Scientist: The target is a lipocalin-like domain-containing protein from Cytophagales: MKLFFIFIIFQFYSINDDLLYGKWKLYRSESFENILTSKNFQLQDEAQQQALAETFSKIIDGYFYDFKKDTAVFTDFKNYEIIELKGLWWTDGDTLIIGQINKISVQKYLITELNKSELHLKMINPRDGLVFKSRMMFKRED

The starting nanobody, numbered sequentially, is: DVQLVESGGGLVQPGGSLRLSCAASESTFSTYTWAWYRQGPGEQRELVAVIGSSGRQAYADSVKGRFTISRDNAKNMVYLLMSNLRPEDTAVYYCNRIDGGPWGQGTQVTVSS

Colleague: Every structure and binding verdict here comes from computation rather than experiment.

Scientist: The first design makes S53R, R56P, Y59L and I98G in the binder. What do the original residues touch?

Colleague: Ser53 hydrogen-bonds to target Asp92, Arg56 forms a salt bridge with target Asp17, Tyr59's backbone bonds to target Asp70, and Ile98 rests against target Trp90 and Val106. Predicted affinity falls sharply, and no reliable binding mode emerges. Losing a charge pair and nonpolar packing together may be too much, so the start remains the incumbent.

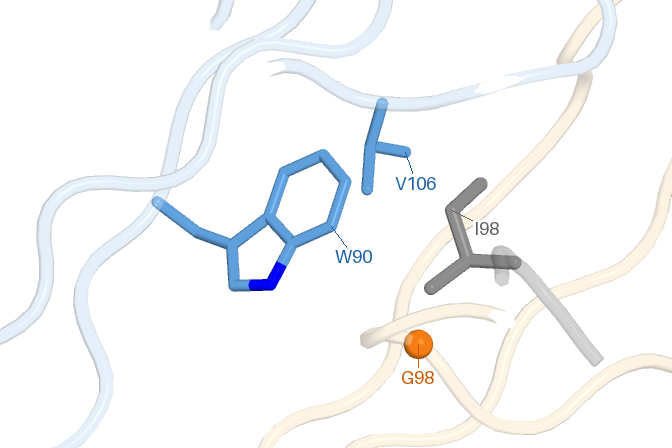
Binder substitution I98G, with the old side chain gray, the new residue orange, and target Trp90 and Val106 blue. The close-ups each come from a single predicted structure, whose polar contacts are dashed; the text follows the consensus of the predictions, so the two can differ.

Scientist: What about S54N, R56K, A58P and D99E?

Colleague: Ser54 has no steady partner, while Arg56, Ala58 and Asp99 meet target Asp17, Asp70 and Lys108, respectively. The set is predicted to stabilize the complex and becomes the incumbent. Both salt bridges survive, Asn54 bonds to target Thr91's backbone, and binder Tyr37 reaches target Ile104. Lys56 and Pro58 now lie against target Trp90, with Pro58 also covering target Leu88. Broader packing plausibly helps, though no substitution can be credited alone.

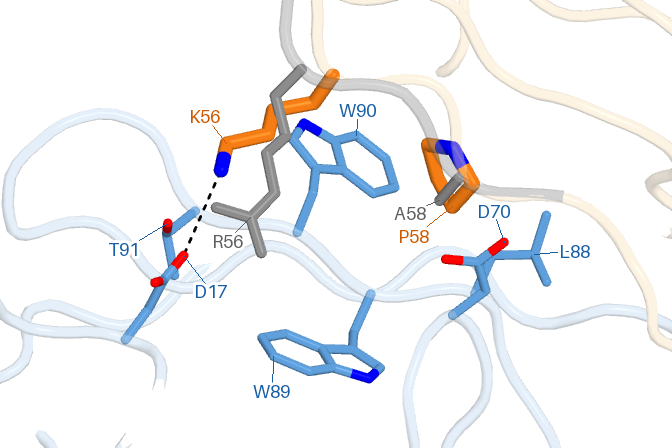
A58P and R56K beside target Asp17, Asp70, Leu88 and Trp90.

Scientist: On that new background, how do T33V and I98T fare?

Colleague: Thr33, in CDR1, grazes target Trp90, and Ile98, in CDR3, spans target Trp90 and Val106. This design is far inferior by the score. Both new residues contact Trp90, but Thr98 misses Val106. A smaller, more polar residue may suit that nonpolar patch poorly, although T33V could contribute.

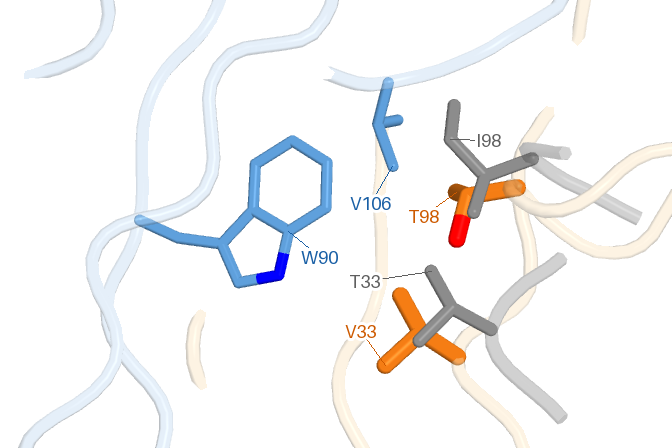
I98T and T33V with target Trp90 and Val106.

Scientist: And Y59W by itself?

Colleague: Tyr59, in CDR2, bonds through its backbone to target Asp70. Predicted affinity decreases greatly, and the binder cannot be placed with confidence. Tryptophan has the same backbone, so that contact doesn't explain the result.

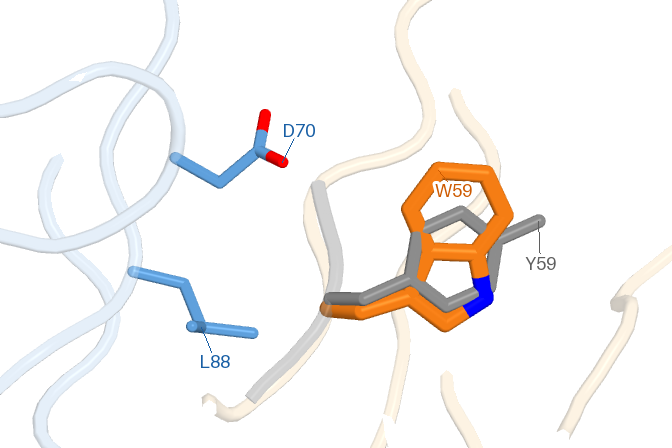
Y59W near target Asp70 and Leu88.

Scientist: What does P58H do next door?

Colleague: Pro58 nestles against target Asp70, Leu88 and Trp90. Histidine is predicted to destabilize the complex severely, leaving its geometry uncertain. Proline's compact ring may fit this spot while also holding CDR2 in shape.

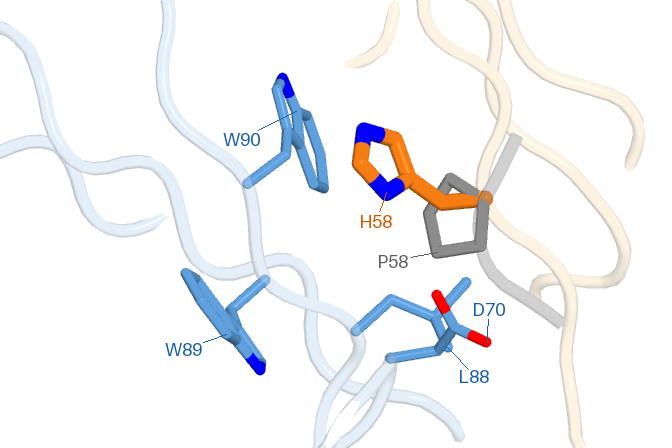
P58H among target Asp70, Leu88, Trp89 and Trp90.

Scientist: Suppose T33L, K56H, P58R and I98L come together.

Colleague: All four old residues touch target Trp90, Thr33 only lightly, and Lys56 also pairs with target Asp17. The combination is expected to reduce affinity substantially. Leu33 adds target Ile97, Arg58 bonds to target Trp89's backbone, and Leu98 keeps isoleucine's partners. But His56 has no steady contact, and binder Asn54 loses its hydrogen bond. Those losses seem to outweigh the gains, since mostly neutral histidine is a poor stand-in for lysine.

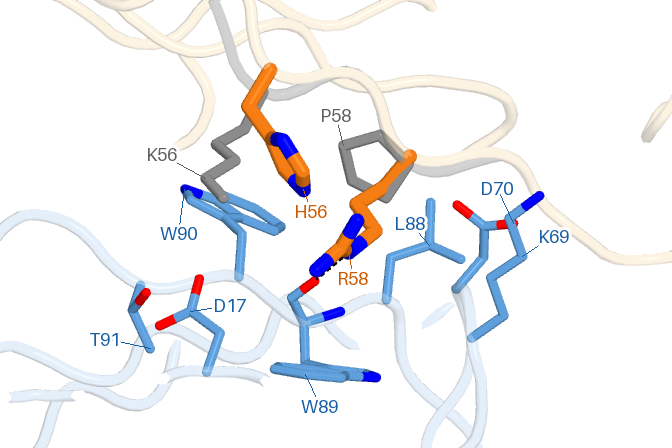
P58R and K56H with target Asp17, Asp70, Trp89 and Trp90.

Scientist: How about V50K, K56N, P58K and E99R?

Colleague: Val50, Lys56 and Pro58 gather around target Trp90, and Glu99 pairs with target Lys108. Predicted affinity falls steeply, with no dependable arrangement. The charges may be mismatched: lysines enter largely nonpolar sites, target Asp17 loses its partner, and arginine would face Lys108.

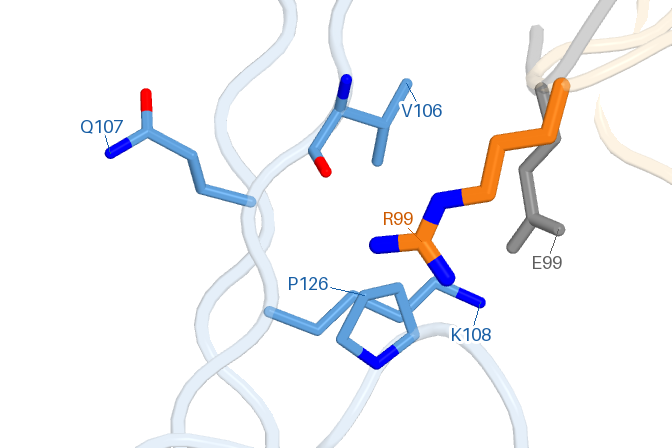
E99R overlaid on the incumbent's pose, near target Val106 and Lys108.

Scientist: What happens with V50L alone?

Colleague: Val50, in CDR2, sits against target Trp90. Leucine is inferior by the score, even though it keeps that contact and adds target Leu88. The contacts don't account for this; perhaps the shorter valine fits with less strain.

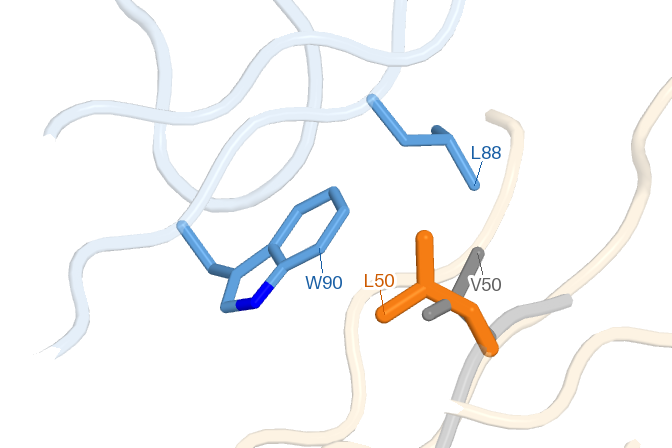
V50L beside target Leu88 and Trp90.

Scientist: And N54H, K56S, P58V and E99T?

Colleague: Asn54 bonds to target Thr91, Pro58 covers target Leu88 and Trp90, and Lys56 and Glu99 bridge to target Asp17 and Lys108. Predicted affinity decreases markedly, and no clear docking emerges. Serine and threonine cannot form salt bridges, which may compound a disturbed CDR2 fit.

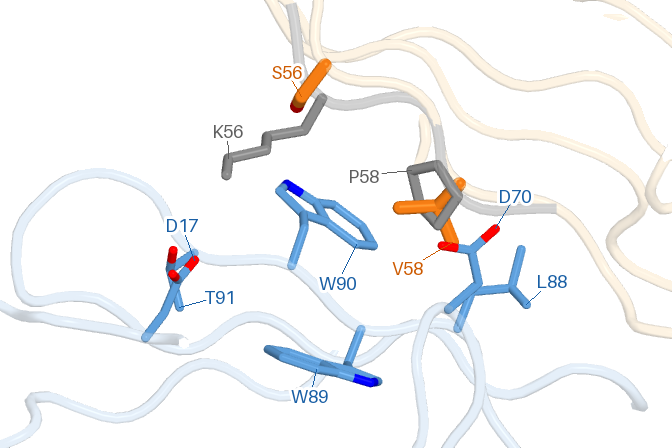
P58V and K56S laid onto the incumbent's pose, with target Asp17, Leu88 and Trp90.

Scientist: What follows from T33E, V50T, P58S and Y59Q?

Colleague: Thr33, Val50 and Pro58 border target Trp90, while Tyr59's backbone holds target Asp70. These substitutions are predicted to destabilize the complex greatly, and new contacts can't be assigned. Polar groups at binder positions 50 and 58 probably make poorer partners for the indole ring.

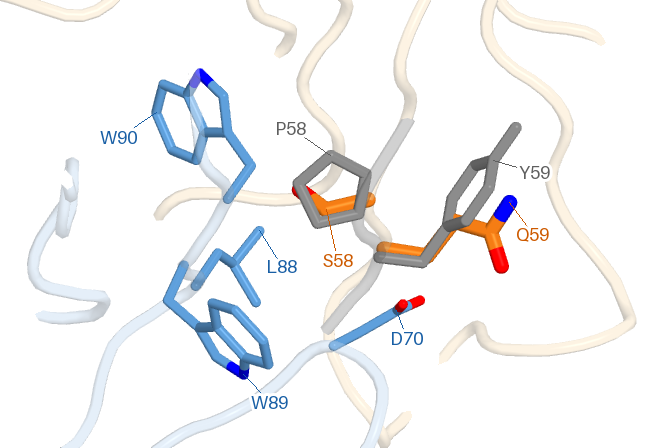
P58S and Y59Q superimposed on the incumbent's pose, near target Asp70, Leu88 and Trp90.

Scientist: How does the design with V50G, N54R, P58W and I98L compare?

Colleague: Val50, Pro58 and Ile98 all lean on target Trp90, and Asn54 bonds to target Thr91. By the score it is much inferior to the incumbent, with no trustworthy placement. Removing one side chain while greatly enlarging another could spoil the shape that receives Trp90.

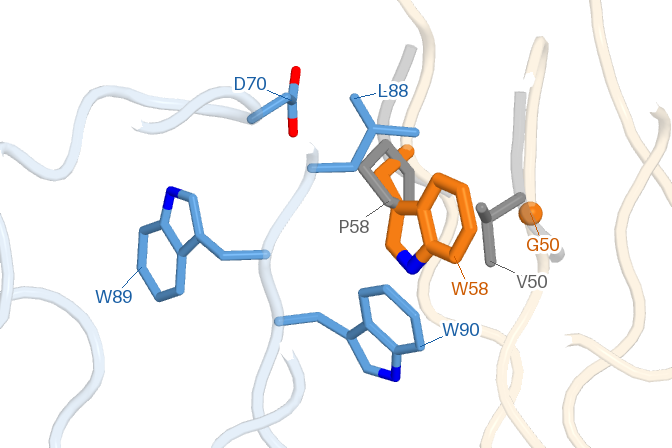
P58W and V50G with target Asp70, Leu88 and Trp90.

Scientist: What of V50S, N54E, K56I and I98F?

Colleague: Val50 and Ile98 contact target Trp90, Asn54 meets target Thr91, and Lys56 pairs with target Asp17. Predicted affinity falls a long way, and the binding mode is unresolved. One possible cause is making CDR2 more negative near target Asp17 and Asp92; altered packing is another.

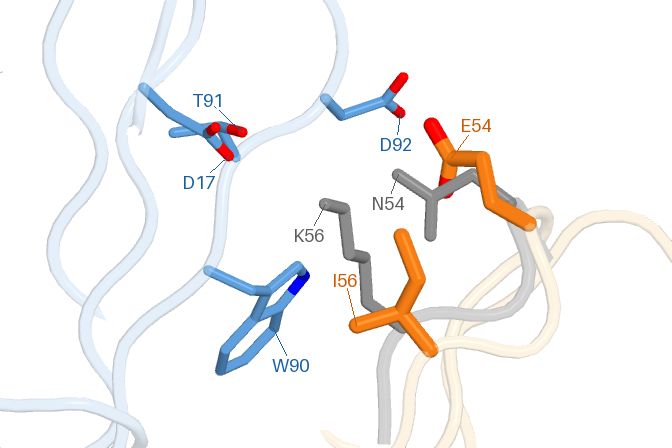
N54E and K56I mapped onto the incumbent's pose, beside target Asp17, Trp90, Thr91 and Asp92.

Scientist: And the pair T33Y and P58I?

Colleague: Thr33 brushes target Trp90, which Pro58 contacts along with target Asp70 and Leu88. The pair is expected to reduce affinity sharply. Ile58 keeps those partners, Tyr33 meets Trp90 and bonds to target Asp92, and binder Arg45 reaches target Ile104. However, binder Asn54 and Tyr59 lose their hydrogen bonds, and binder Leu47 stops packing against target Ile101. The added bulk may shift the whole interface.

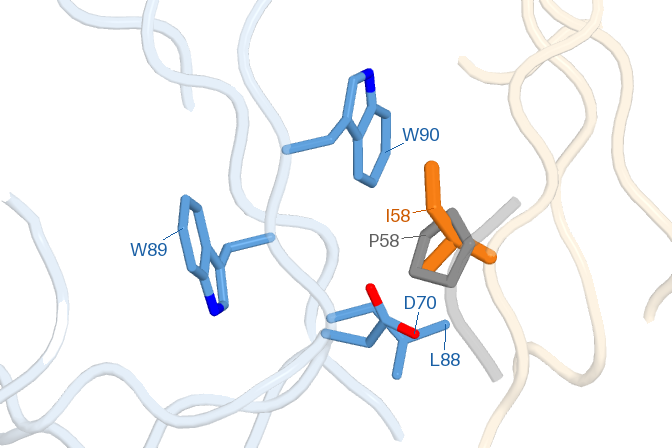
P58I among target Asp70, Leu88, Trp89 and Trp90.

Scientist: Where do T33N, V50T, Y59F and I98T lead?

Colleague: Thr33, Val50 and Ile98 flank target Trp90, and Tyr59 bonds to target Asp70. Predicted affinity decreases steeply, without a credible model of the complex. Both threonines put hydroxyls where there was only hydrocarbon, which may weaken packing, but their effects aren't isolated.

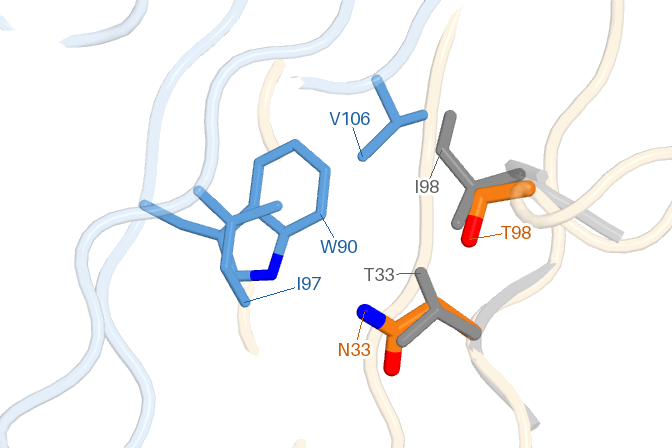
I98T and T33N overlaid on the incumbent's pose, with target Trp90, Ile97 and Val106.

Scientist: What about E99A and G100M in CDR3?

Colleague: Glu99 has its salt bridge to target Lys108, and Gly100 skims target Ile104. Predicted affinity rises, making this the incumbent. Ala99 lies against target Ile104, Ser105 and Val106, while Met100 has no steady partner. Binder Arg45 gains Ile104, and binder Ile98 loses Val106. A small residue may let the loop settle closer to this target strand, though methionine could act indirectly. The salt bridge appears dispensable.

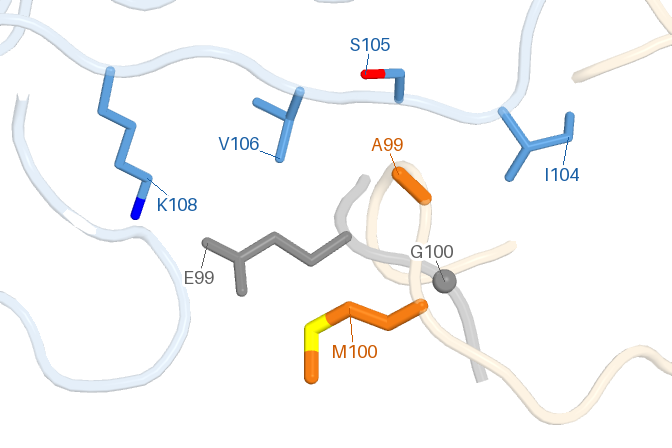
E99A and G100M along target Ile104, Ser105, Val106 and Lys108.

Scientist: With those carried forward, what does T33D do?

Colleague: Thr33 now rests against target Trp90. Aspartate is expected to enhance affinity and joins the incumbent. It keeps that packing and adds a hydrogen bond to Trp90, plausibly accepting it from the indole NH, which could explain the gain. Meanwhile, contact with target Val106 passes from binder Ala99 back to binder Ile98.

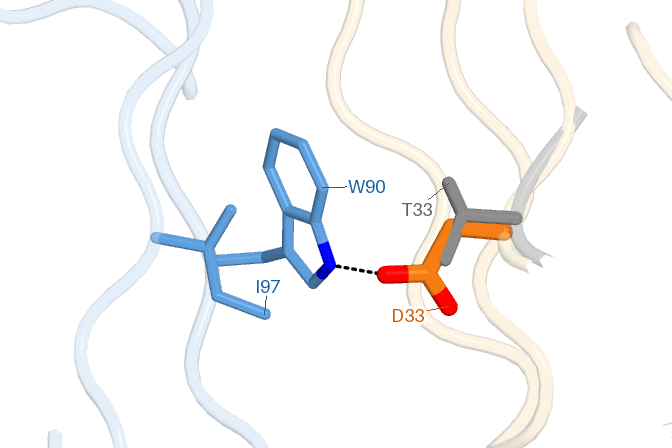
T33D beside target Trp90 and Ile97.

Scientist: And I98E on that design?

Colleague: Ile98 spans target Trp90 and Val106. Glutamate is predicted to destabilize the complex. It forms a salt bridge with target Lys108 but gives up both nonpolar contacts, and binder Ala99 loses target Ser105. The charge pair apparently doesn't repay the lost packing.

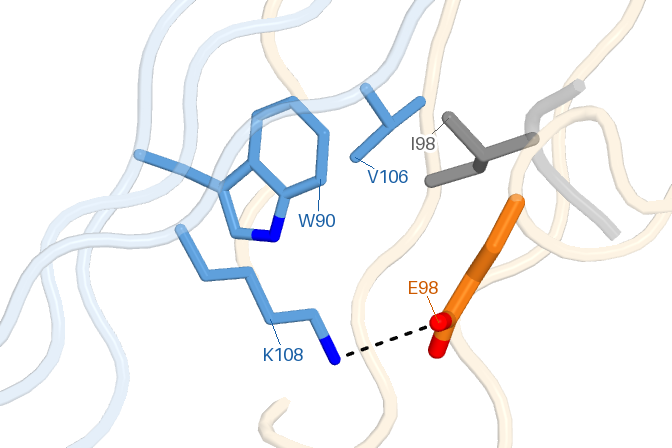
I98E with target Trp90, Val106 and Lys108.

Scientist: Which design is best overall?

Colleague: The one carrying T33D, S54N, R56K, A58P, D99A and G100M, which is far superior to the start by the score and has a confidently predicted interface: DVQLVESGGGLVQPGGSLRLSCAASESTFSTYDWAWYRQGPGEQRELVAVIGSNGKQPYADSVKGRFTISRDNAKNMVYLLMSNLRPEDTAVYYCNRIAMGPWGQGTQVTVSS

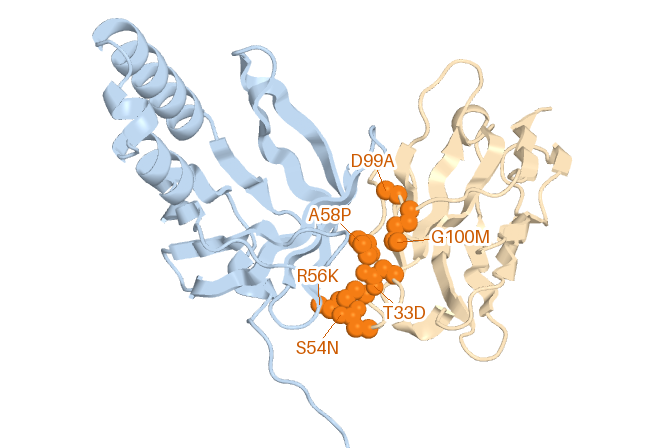
The whole final complex, with the target pale blue, the binder pale orange, and side chains that differ from the start as orange spheres.

Scientist: So what does this target want from a binder?

Colleague: The predictions favor surrounding target Trp90 with closely fitting nonpolar side chains, the binder's Val50, Pro58 and Ile98, plus a short hydrogen-bond acceptor, Asp33. Around that core, they favor a positive residue at binder position 56 for target Asp17, asparagine at 54 for target Thr91's backbone, tyrosine kept at 59, and a small residue at 99. The evidence for 54, 56 and 99 comes only from combined substitutions.

The unchanged framework also carries the modelled interface: binder Glu46 and Leu47 meet target Ile101, binder Arg45 and Trp103 meet target Ile104, and binder Lys64 pairs with target Asp70. The predictions argue against extra bulk at binder positions 50, 58 and 59, polar replacements at 98, and new contacts that cost the existing packing or backbone hydrogen bonds.